# Side-chain requirements of a nanobody interface on a MaoC-like domain

A glutamate exposed on a strand, close to an arginine, is the most distinctive residue of this site on a MaoC-like domain-containing protein from the Patescibacteria group. Around it lie hydrophobic strand residues and a loop bearing serine and threonine. The binder is a 120-residue nanobody, numbered sequentially rather than by an antibody scheme. All structures and binding changes described here are computational predictions, not observations.

Target: MKFEDINVGYETEPVLCSFSEEDIKAFAKLSGDQSPLHLDDGFARTKGYKGRLAHGLLVASKFSYLVGMVIPGKDSLYLSQNLNFHRPILAGEKFKVKGTVVSKSESTKIVEIKMEIFDSEGRVAVEGRALVKII

Starting binder: QVQLQESGGGSVQAGGSLRLSCVASGSNIRLVGVDWYRQAPGKQRELVAGIMGERYTAYGDFVKGRFTISRDNAKNTVYLQMDSLKPEDTAVYYCAAIIAEGDRPSKEYWGHGTQVTVSS

Co-folded model of the target and the binder:
Amino acid sequence: MKFEDINVGYETEPVLCSFSEEDIKAFAKLSGDQSPLHLDDGFARTKGYKGRLAHGLLVASKFSYLVGMVIPGKDSLYLSQNLNFHRPILAGEKFKVKGTVVSKSESTKIVEIKMEIFDSEGRVAVEGRALVKII
Amino acid sequence: QVQLQESGGGSVQAGGSLRLSCVASGSNIRLVGVDWYRQAPGKQRELVAGIMGERYTAYGDFVKGRFTISRDNAKNTVYLQMDSLKPEDTAVYYCAAIIAEGDRPSKEYWGHGTQVTVSS
């Protein structure tokens, strides 16, 4: 999208996502985070969860999809992202990712995007705000 | 009510310095970004400098390193340090701020302007 076509208040269509056990294993290998909370269902159950959890940052990686593919897309540079993790996402759990444009700066060509992930029960699991430059 | 106040304008001789301030006030506000514009009589308004977030800045081409934009988050204030001033910098300087109130989408607010006069 061109900078001038991005409007404050625009909301992306929510995107349905999930991560398999294989996806989580691949991220564990790539990131080096081999915590049994993410790799061992038995261990996760001892901590009160129904099974292993996707890494919080793996779940949040769908915000990179929003920036790179949806808003603003290919002509963008991801500058910053804050994150709050409210609830876990289980292996195989369906979740939704949504972005909302909350401000834009004409001088810097930067947009601020509020980003949210909703778990399978519709509750906010991850949220944060990004600054993205249109290049 | 969100309010935006410029200050720091005045008269100075060429080669001098001024520091403009743009202060945002209100209940439960966050200063997202600030742009400084200027307008001389008979000319179009032009961008001087902008800051988005804590550190993402832009400057108008005419600035050529003479001005520096910065912010103090504790005071919801953005500064424009203007050094090596020239007579052609004479204008009314305006701040335009992007301000969020609580969880609402942010809005743009404009100050009333502050006069900068640079004499030779």
């Amino acid at each position: 999208m061109k900078f001038e076509d991005i409007n404050v208040g625009y909301e992306t269509e929510p995107v349905l996502c999930s991560f398999s056990e294989e996806d989580i294993k691949a991220f564990a290998k790539l990131s080096g985070d081999q915590s049994p909370l993410h790799l061992d269902d038995g261990f996760a159950r001892t901590k009160g969860y129904k099974g292993r959890l996707a890494h919080g940052l793996l779940v949040a990686s769908k915000f990179s999809y929003l920036v790179g593919m949806v808003i603003p897309g290919k002509d963008s540079l991801y500058l910053s992202q804050n994150l709050n993790f409210h609830r876990p996402i289980l292996a195989g759990e369906k979740f939704k990712v949504k972005g909302t444009v909350v401000s834009k700066s004409e001088s810097t060509k930067i947009v601020e995007i509020k980003m949210e992930i909703f778990d399978s029960e519709g509750r906010v699991a991850v949220e944060g705000r990004a600054l993205v430059k249109i290049i | 009510q969100v309010q935006l106040q410029e200050s720091g304008g005045g008269s100075v001789q060429a080669g001098g310095s001024l520091r403009l301030s743009c202060v945002a006030s209100g209940s439960n506000i966050r200063l997202v970004g600030v742009d400084w514009y200027r307008q001389a009589p008979g000319k179009q308004r032009e961008l001087v400098a902008g800051i988005m977030g804590e550190r993402y800045t832009a400057y108008g081409d005419f600035v050529k390193g003479r001005f520096t934009i910065s912010r103090d988050n504790a005071k919801n204030t953005v500064y424009l340090q203007m050094d090596s001033l020239k007579p052609e910098d004479t204008a009314v300087y305006y701040c335009a701020a992007i301000i969020a109130e609580g969880d609402r989408p942010s809005k743009e607010y404009w100050g009333h302007g502050t006069q900068v006069t640079v004499s030779s």

Initially, binder R30 in CDR1 forms a salt bridge with that glutamate, target E112. The binder's D35, L47, M52 and A58 gather around target S105, S107 and T108, while its Y56 lies against target L79. In CDR3, I98 rests on target S105, and S106 pairs with the backbone of target V102. Replacements are always in the binder, and each variant is compared with the parent sequence, the best design up to that point.

## 1. R30T+D35H+G50T+M52W

Versus the parent sequence, R30T+D35H+G50T+M52W is predicted to be a much weaker binder. It has no reliable pose, so only the old contacts can guide interpretation. Threonine cannot reproduce the R30 salt bridge, histidine alters the hydrogen-bond partner of target S107, and positions 50 and 52 gain bulk beside target T108. Any of these could be responsible.

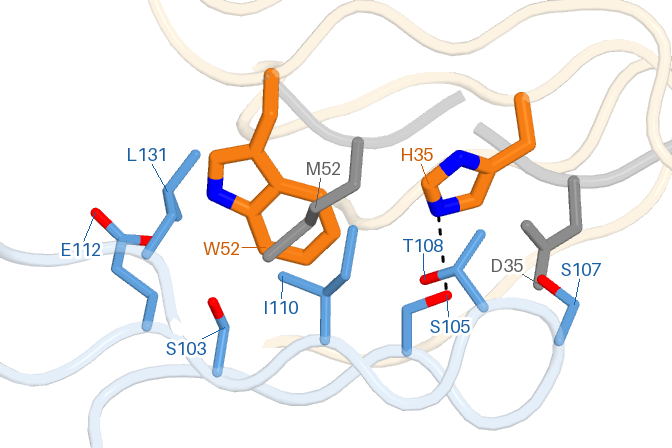
M52W and D35H near target S105, S107, T108 and I110, with old side chains gray, new ones orange and target residues blue. The close-ups each come from a single predicted structure, whose polar contacts are dashed; the discussion ignores those that don't recur across predictions.

## 2. Y56M

Bearing Y56M, the binder is expected to bind far less strongly. This CDR2 tyrosine hydrogen-bonds to the backbone of target L79 and packs against target L79, I110 and L131. Methionine is hydrophobic but has neither ring nor hydroxyl, and no dependable complex emerges, suggesting that hydrophobicity alone is insufficient here.

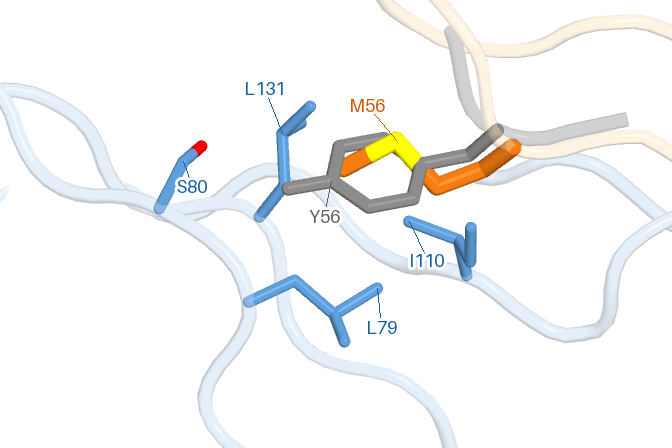
Y56M beside target L79, S80, I110 and L131.

## 3. M52N

For M52N, the computed verdict is much worse. In CDR2, the flexible methionine spreads across target S105, T108 and I110. Asparagine is shorter and polar, and probably cannot cover that surface; its placement on the target is uncertain.

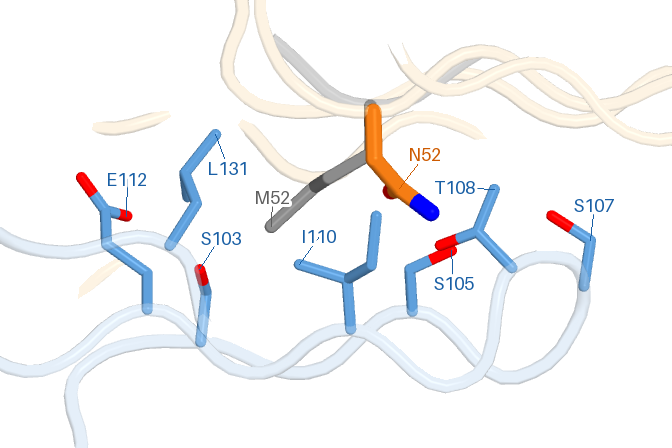
M52N laid onto the parent's pose, near target S105, T108 and I110.

## 4. G50N

Modelled with the target, G50N appears to be a much weaker binder, without a settled pose. The CDR2 glycine only grazes target S107 and T108, but light contact need not mean spare room. An asparagine side chain may crowd this loop.

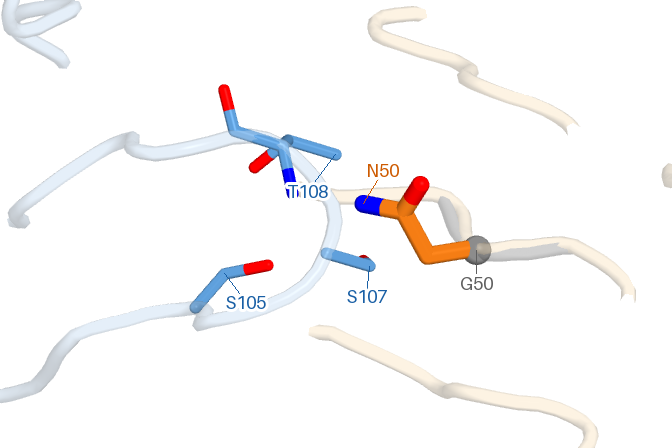
G50N laid onto the parent's pose, facing target S105, S107 and T108.

## 5. S106I

With S106I, predicted affinity decreases. The CDR3 serine hydrogen-bonds to the backbone of target V102 through both its main chain and its hydroxyl. Isoleucine could in principle keep the main-chain pairing, but it removes the hydroxyl and adds branched bulk, which may explain why the variant is not docked convincingly.

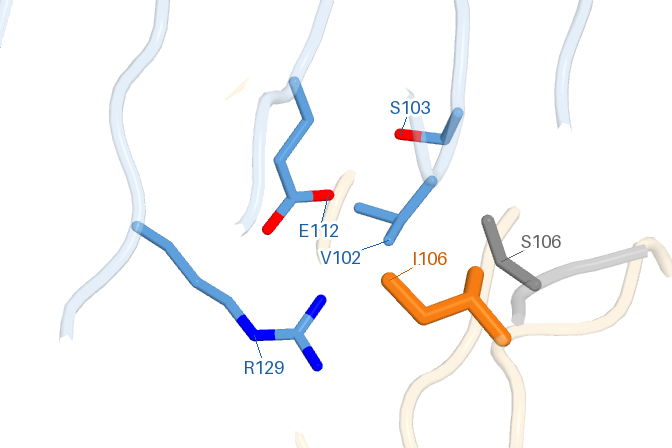
S106I near target V102, S103, E112 and R129.

## 6. N28G

Compared with the parent sequence, N28G is predicted to be the stronger binder. Neither residue at this CDR1 position contacts the target steadily. The gain appears elsewhere, as binder S106 now hydrogen-bonds to and packs against target S103. Glycine may let the loops settle differently, although that link is an inference. N28G is carried forward.

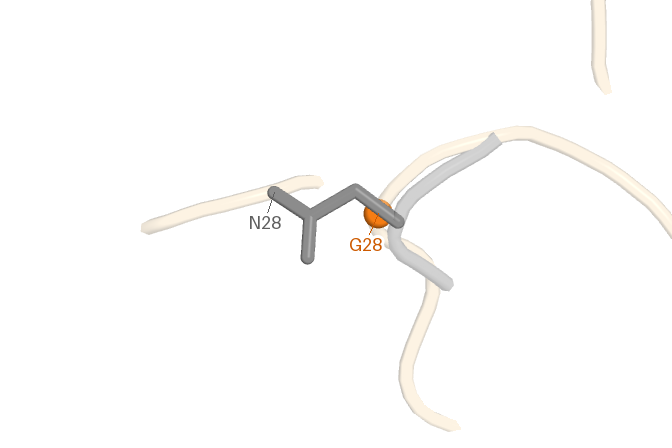
N28G, with no target residue close enough to be drawn.

## 7. V32I

Carrying V32I, the binder is expected to hold the target much less tightly. Both side chains at this CDR1 position merely brush target S103 and E112. Binder A58 gains packing on target S107, but binder S106 loses its hydrogen bond and packing with target S103. The extra carbon may shift the interface, though the local contacts do not explain so large a loss.

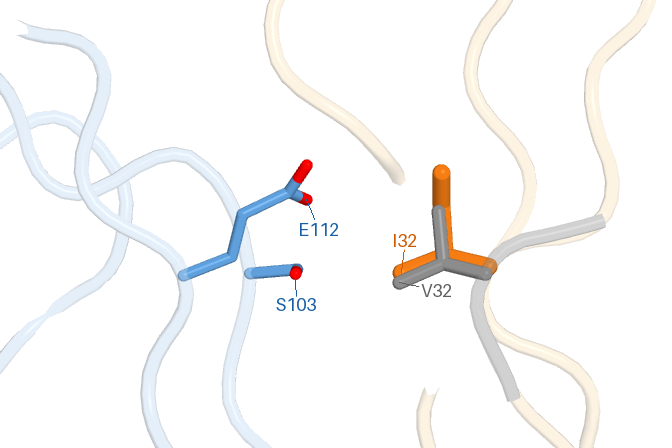
V32I beside target S103 and E112.

## 8. G53S+Y56L+I98V+P105D

The prediction for G53S+Y56L+I98V+P105D is far worse, and no trustworthy pose is found. Leucine removes the ring and hydroxyl at 56, valine shortens the side chain resting on target S105, and aspartate brings charge toward hydrophobic target V8 and V102. Serine adds a side chain near target L131. Given variant 2, losing Y56 is a plausible cause, but it is not isolated here.

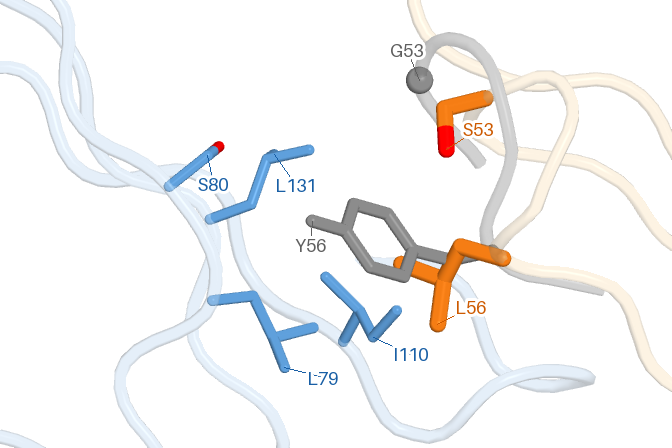
Y56L and G53S laid onto the parent's pose, near target L79, I110 and L131.

## 9. G53N+Y56N+T57V+A58W

In the modelled complex, G53N+Y56N+T57V+A58W seems a far weaker binder. This remodelling of CDR2 removes the tyrosine ring and places a large indole where alanine fits against target T108. Binder G53 and T57 previously made only glancing contact, with target L131 and T108 respectively. The resulting pose is too uncertain to separate lost packing from crowding.

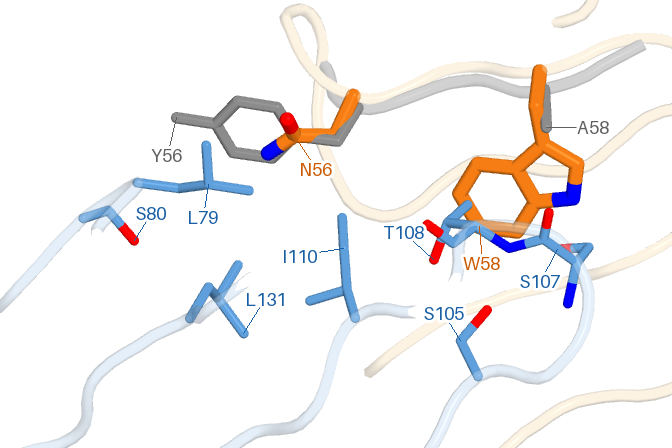
Y56N and A58W laid onto the parent's pose, near target L79, S107, T108 and I110.

## 10. R30H+Y56L+P105D+S106Q

Under R30H+Y56L+P105D+S106Q, affinity is expected to fall sharply, and no credible arrangement remains. Histidine, short and mostly neutral, is a poor substitute for arginine opposite target E112. The variant also gives up the Y56 ring and the S106 hydroxyl and puts a charge near target V8, so several parts of the interface are disturbed together.

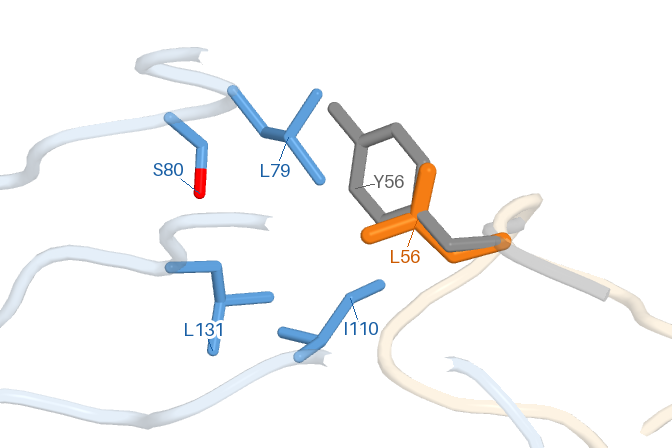
Y56L laid onto the parent's pose, beside target L79, S80, I110 and L131.

## 11. R104G

Relative to the parent sequence, R104G is predicted to bind about equally well. This CDR3 position makes no lasting target contact as either arginine or glycine, so its side chain appears dispensable. The parent is retained.

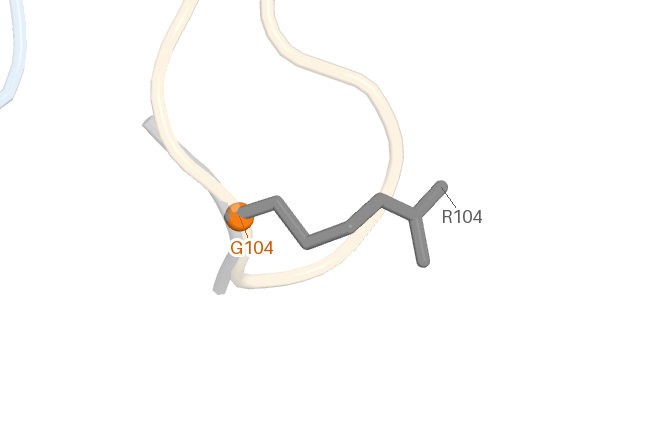
R104G, with no target residue within drawing range.

## 12. D103E

With D103E in place, the binder has essentially unchanged predicted strength. The CDR3 aspartate has no steady contact, whereas the longer glutamate forms salt bridges with target K114 and R129. Exposed ion pairs often barely repay the cost of shedding water and ordering side chains, which may be the case here. The replacement is not kept.

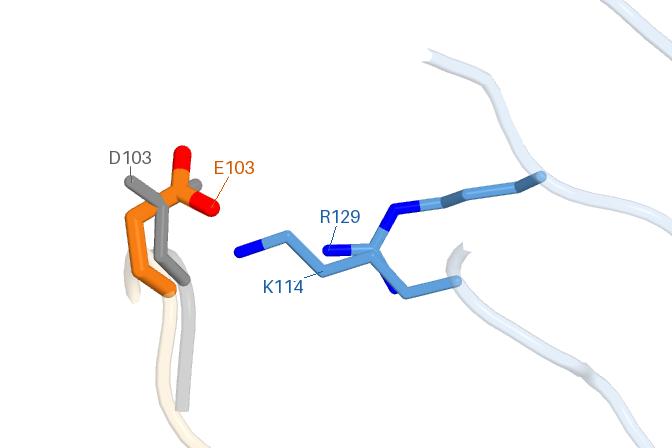
D103E beside target K114 and R129.

## 13. R30Y+V32K+G50Y+I98Q

For R30Y+V32K+G50Y+I98Q, the computed result is much worse, with no well-defined pose. The R30 salt bridge is forfeited, positions 32 and 50 are enlarged, and a polar amide replaces the isoleucine packed on target S105. Earlier single replacements make crowding at 32 and 50 a reasonable suspicion.

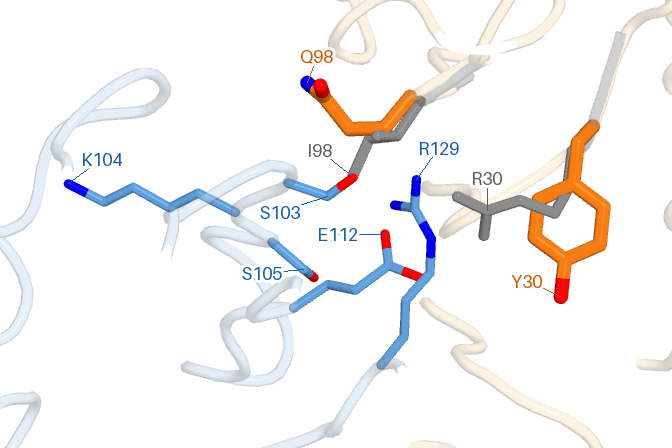
I98Q and R30Y laid onto the parent's pose, near target S105, E112 and R129.

## 14. E108K

As modelled, E108K is a stronger binder. The CDR3 glutamate has no steady contact, while lysine lightly touches target E106. Binder D35 also gains a hydrogen bond and packing with target S105, and a hydrogen bond to the backbone of target E106. Reversing the charge near an acidic residue plausibly eases the approach, even without a salt bridge. E108K joins the parent sequence.

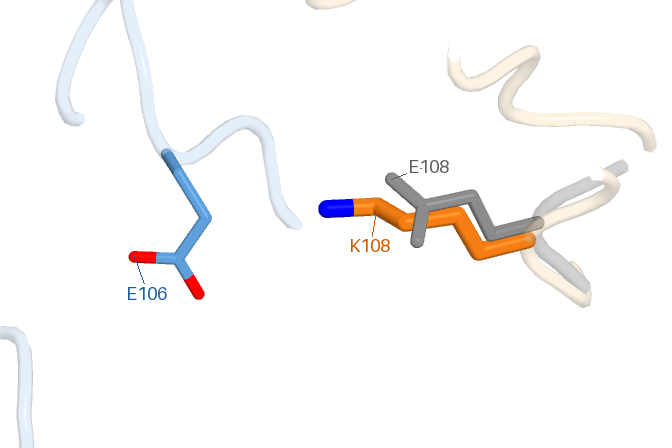
E108K near target E106.

## 15. G50A+I98L+R104G+P105L

Given G50A+I98L+R104G+P105L, predicted affinity increases. Leucine at binder position 105 packs against target V8, G9 and V102, a nonpolar patch that proline scarcely reached. Binder L98 preserves the packing on target S105, G104 remains out of contact, and binder R30 gains packing on target R129.

There are costs: A50 only skims target S107 and T108, where the parent's G50 made a backbone hydrogen bond to target S107, and the recent gains of binder D35 disappear. The new hydrophobic contact is an attractive explanation for the net improvement, but no variant isolates it. All four replacements are carried forward.

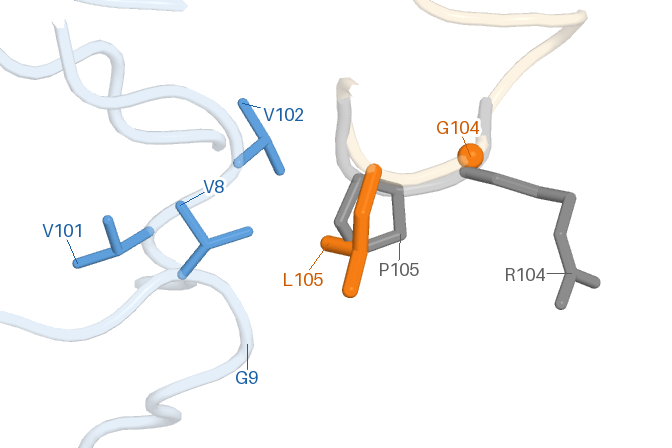
P105L and R104G, with target V8, G9, V101 and V102.

## 16. V32L+G53D+L98M+L105Q

Against the parent sequence, V32L+G53D+L98M+L105Q is expected to be far weaker, and its pose is unresolved. Glutamine brings polarity to the patch around target V8, aspartate puts charge near target L131, position 32 again grows, and methionine changes the shape presented to target S105. Their individual effects cannot be distinguished.

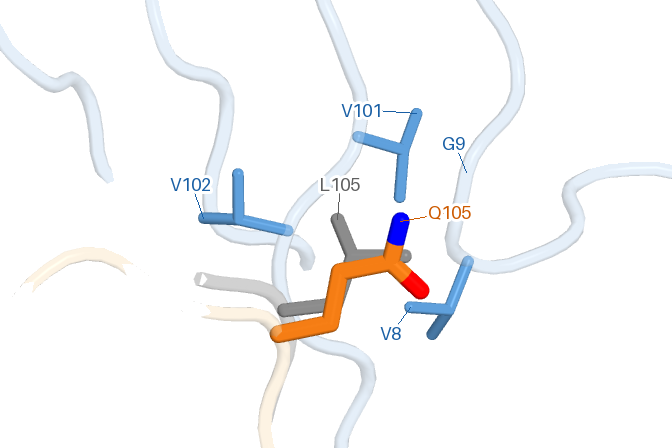
L105Q beside target V8, G9, V101 and V102.

## What the predictions favor

The best design is variant 15, which carries N28G+G50A+I98L+R104G+P105L+E108K relative to the start. It is predicted to bind far better than the starting nanobody, with a confidently modelled interface.

Final binder: QVQLQESGGGSVQAGGSLRLSCVASGSGIRLVGVDWYRQAPGKQRELVAAIMGERYTAYGDFVKGRFTISRDNAKNTVYLQMDSLKPEDTAVYYCAALIAEGDGLSKKYWGHGTQVTVSS

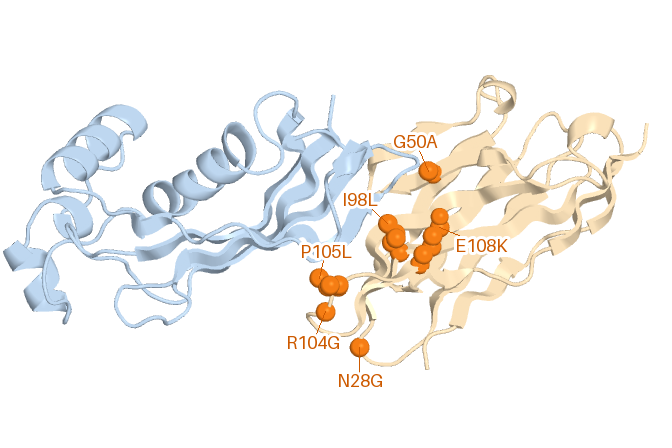
The final complex, with the target pale blue, the binder pale orange and side chains that differ from the start as orange spheres.

Single replacements support three binder positions most clearly. The predictions favor tyrosine at 56, combining a ring with a hydrogen bond to target L79; a long nonpolar side chain at 52, covering target T108 and I110; and a small hydroxyl-bearing residue at 106, against target V102 and S103. Glycine at 28 and lysine at 108 also help, apparently with little or no direct contact.

Other features of the best model are not tested in isolation: binder R30 pairing with target E112, binder D35 and L47 meeting target S107, and leucines at 98 and 105 covering target S105 and the V8 patch. Binder D103 reaches target K114 and R129 in this model, although glutamate making those salt bridges earlier brought no clear benefit.

The predictions argue against enlarging binder V32, going beyond alanine at 50, or making the hydrophobic contacts polar. On this target they favor closely fitted nonpolar side chains, with hydroxyls placed to meet the exposed backbone.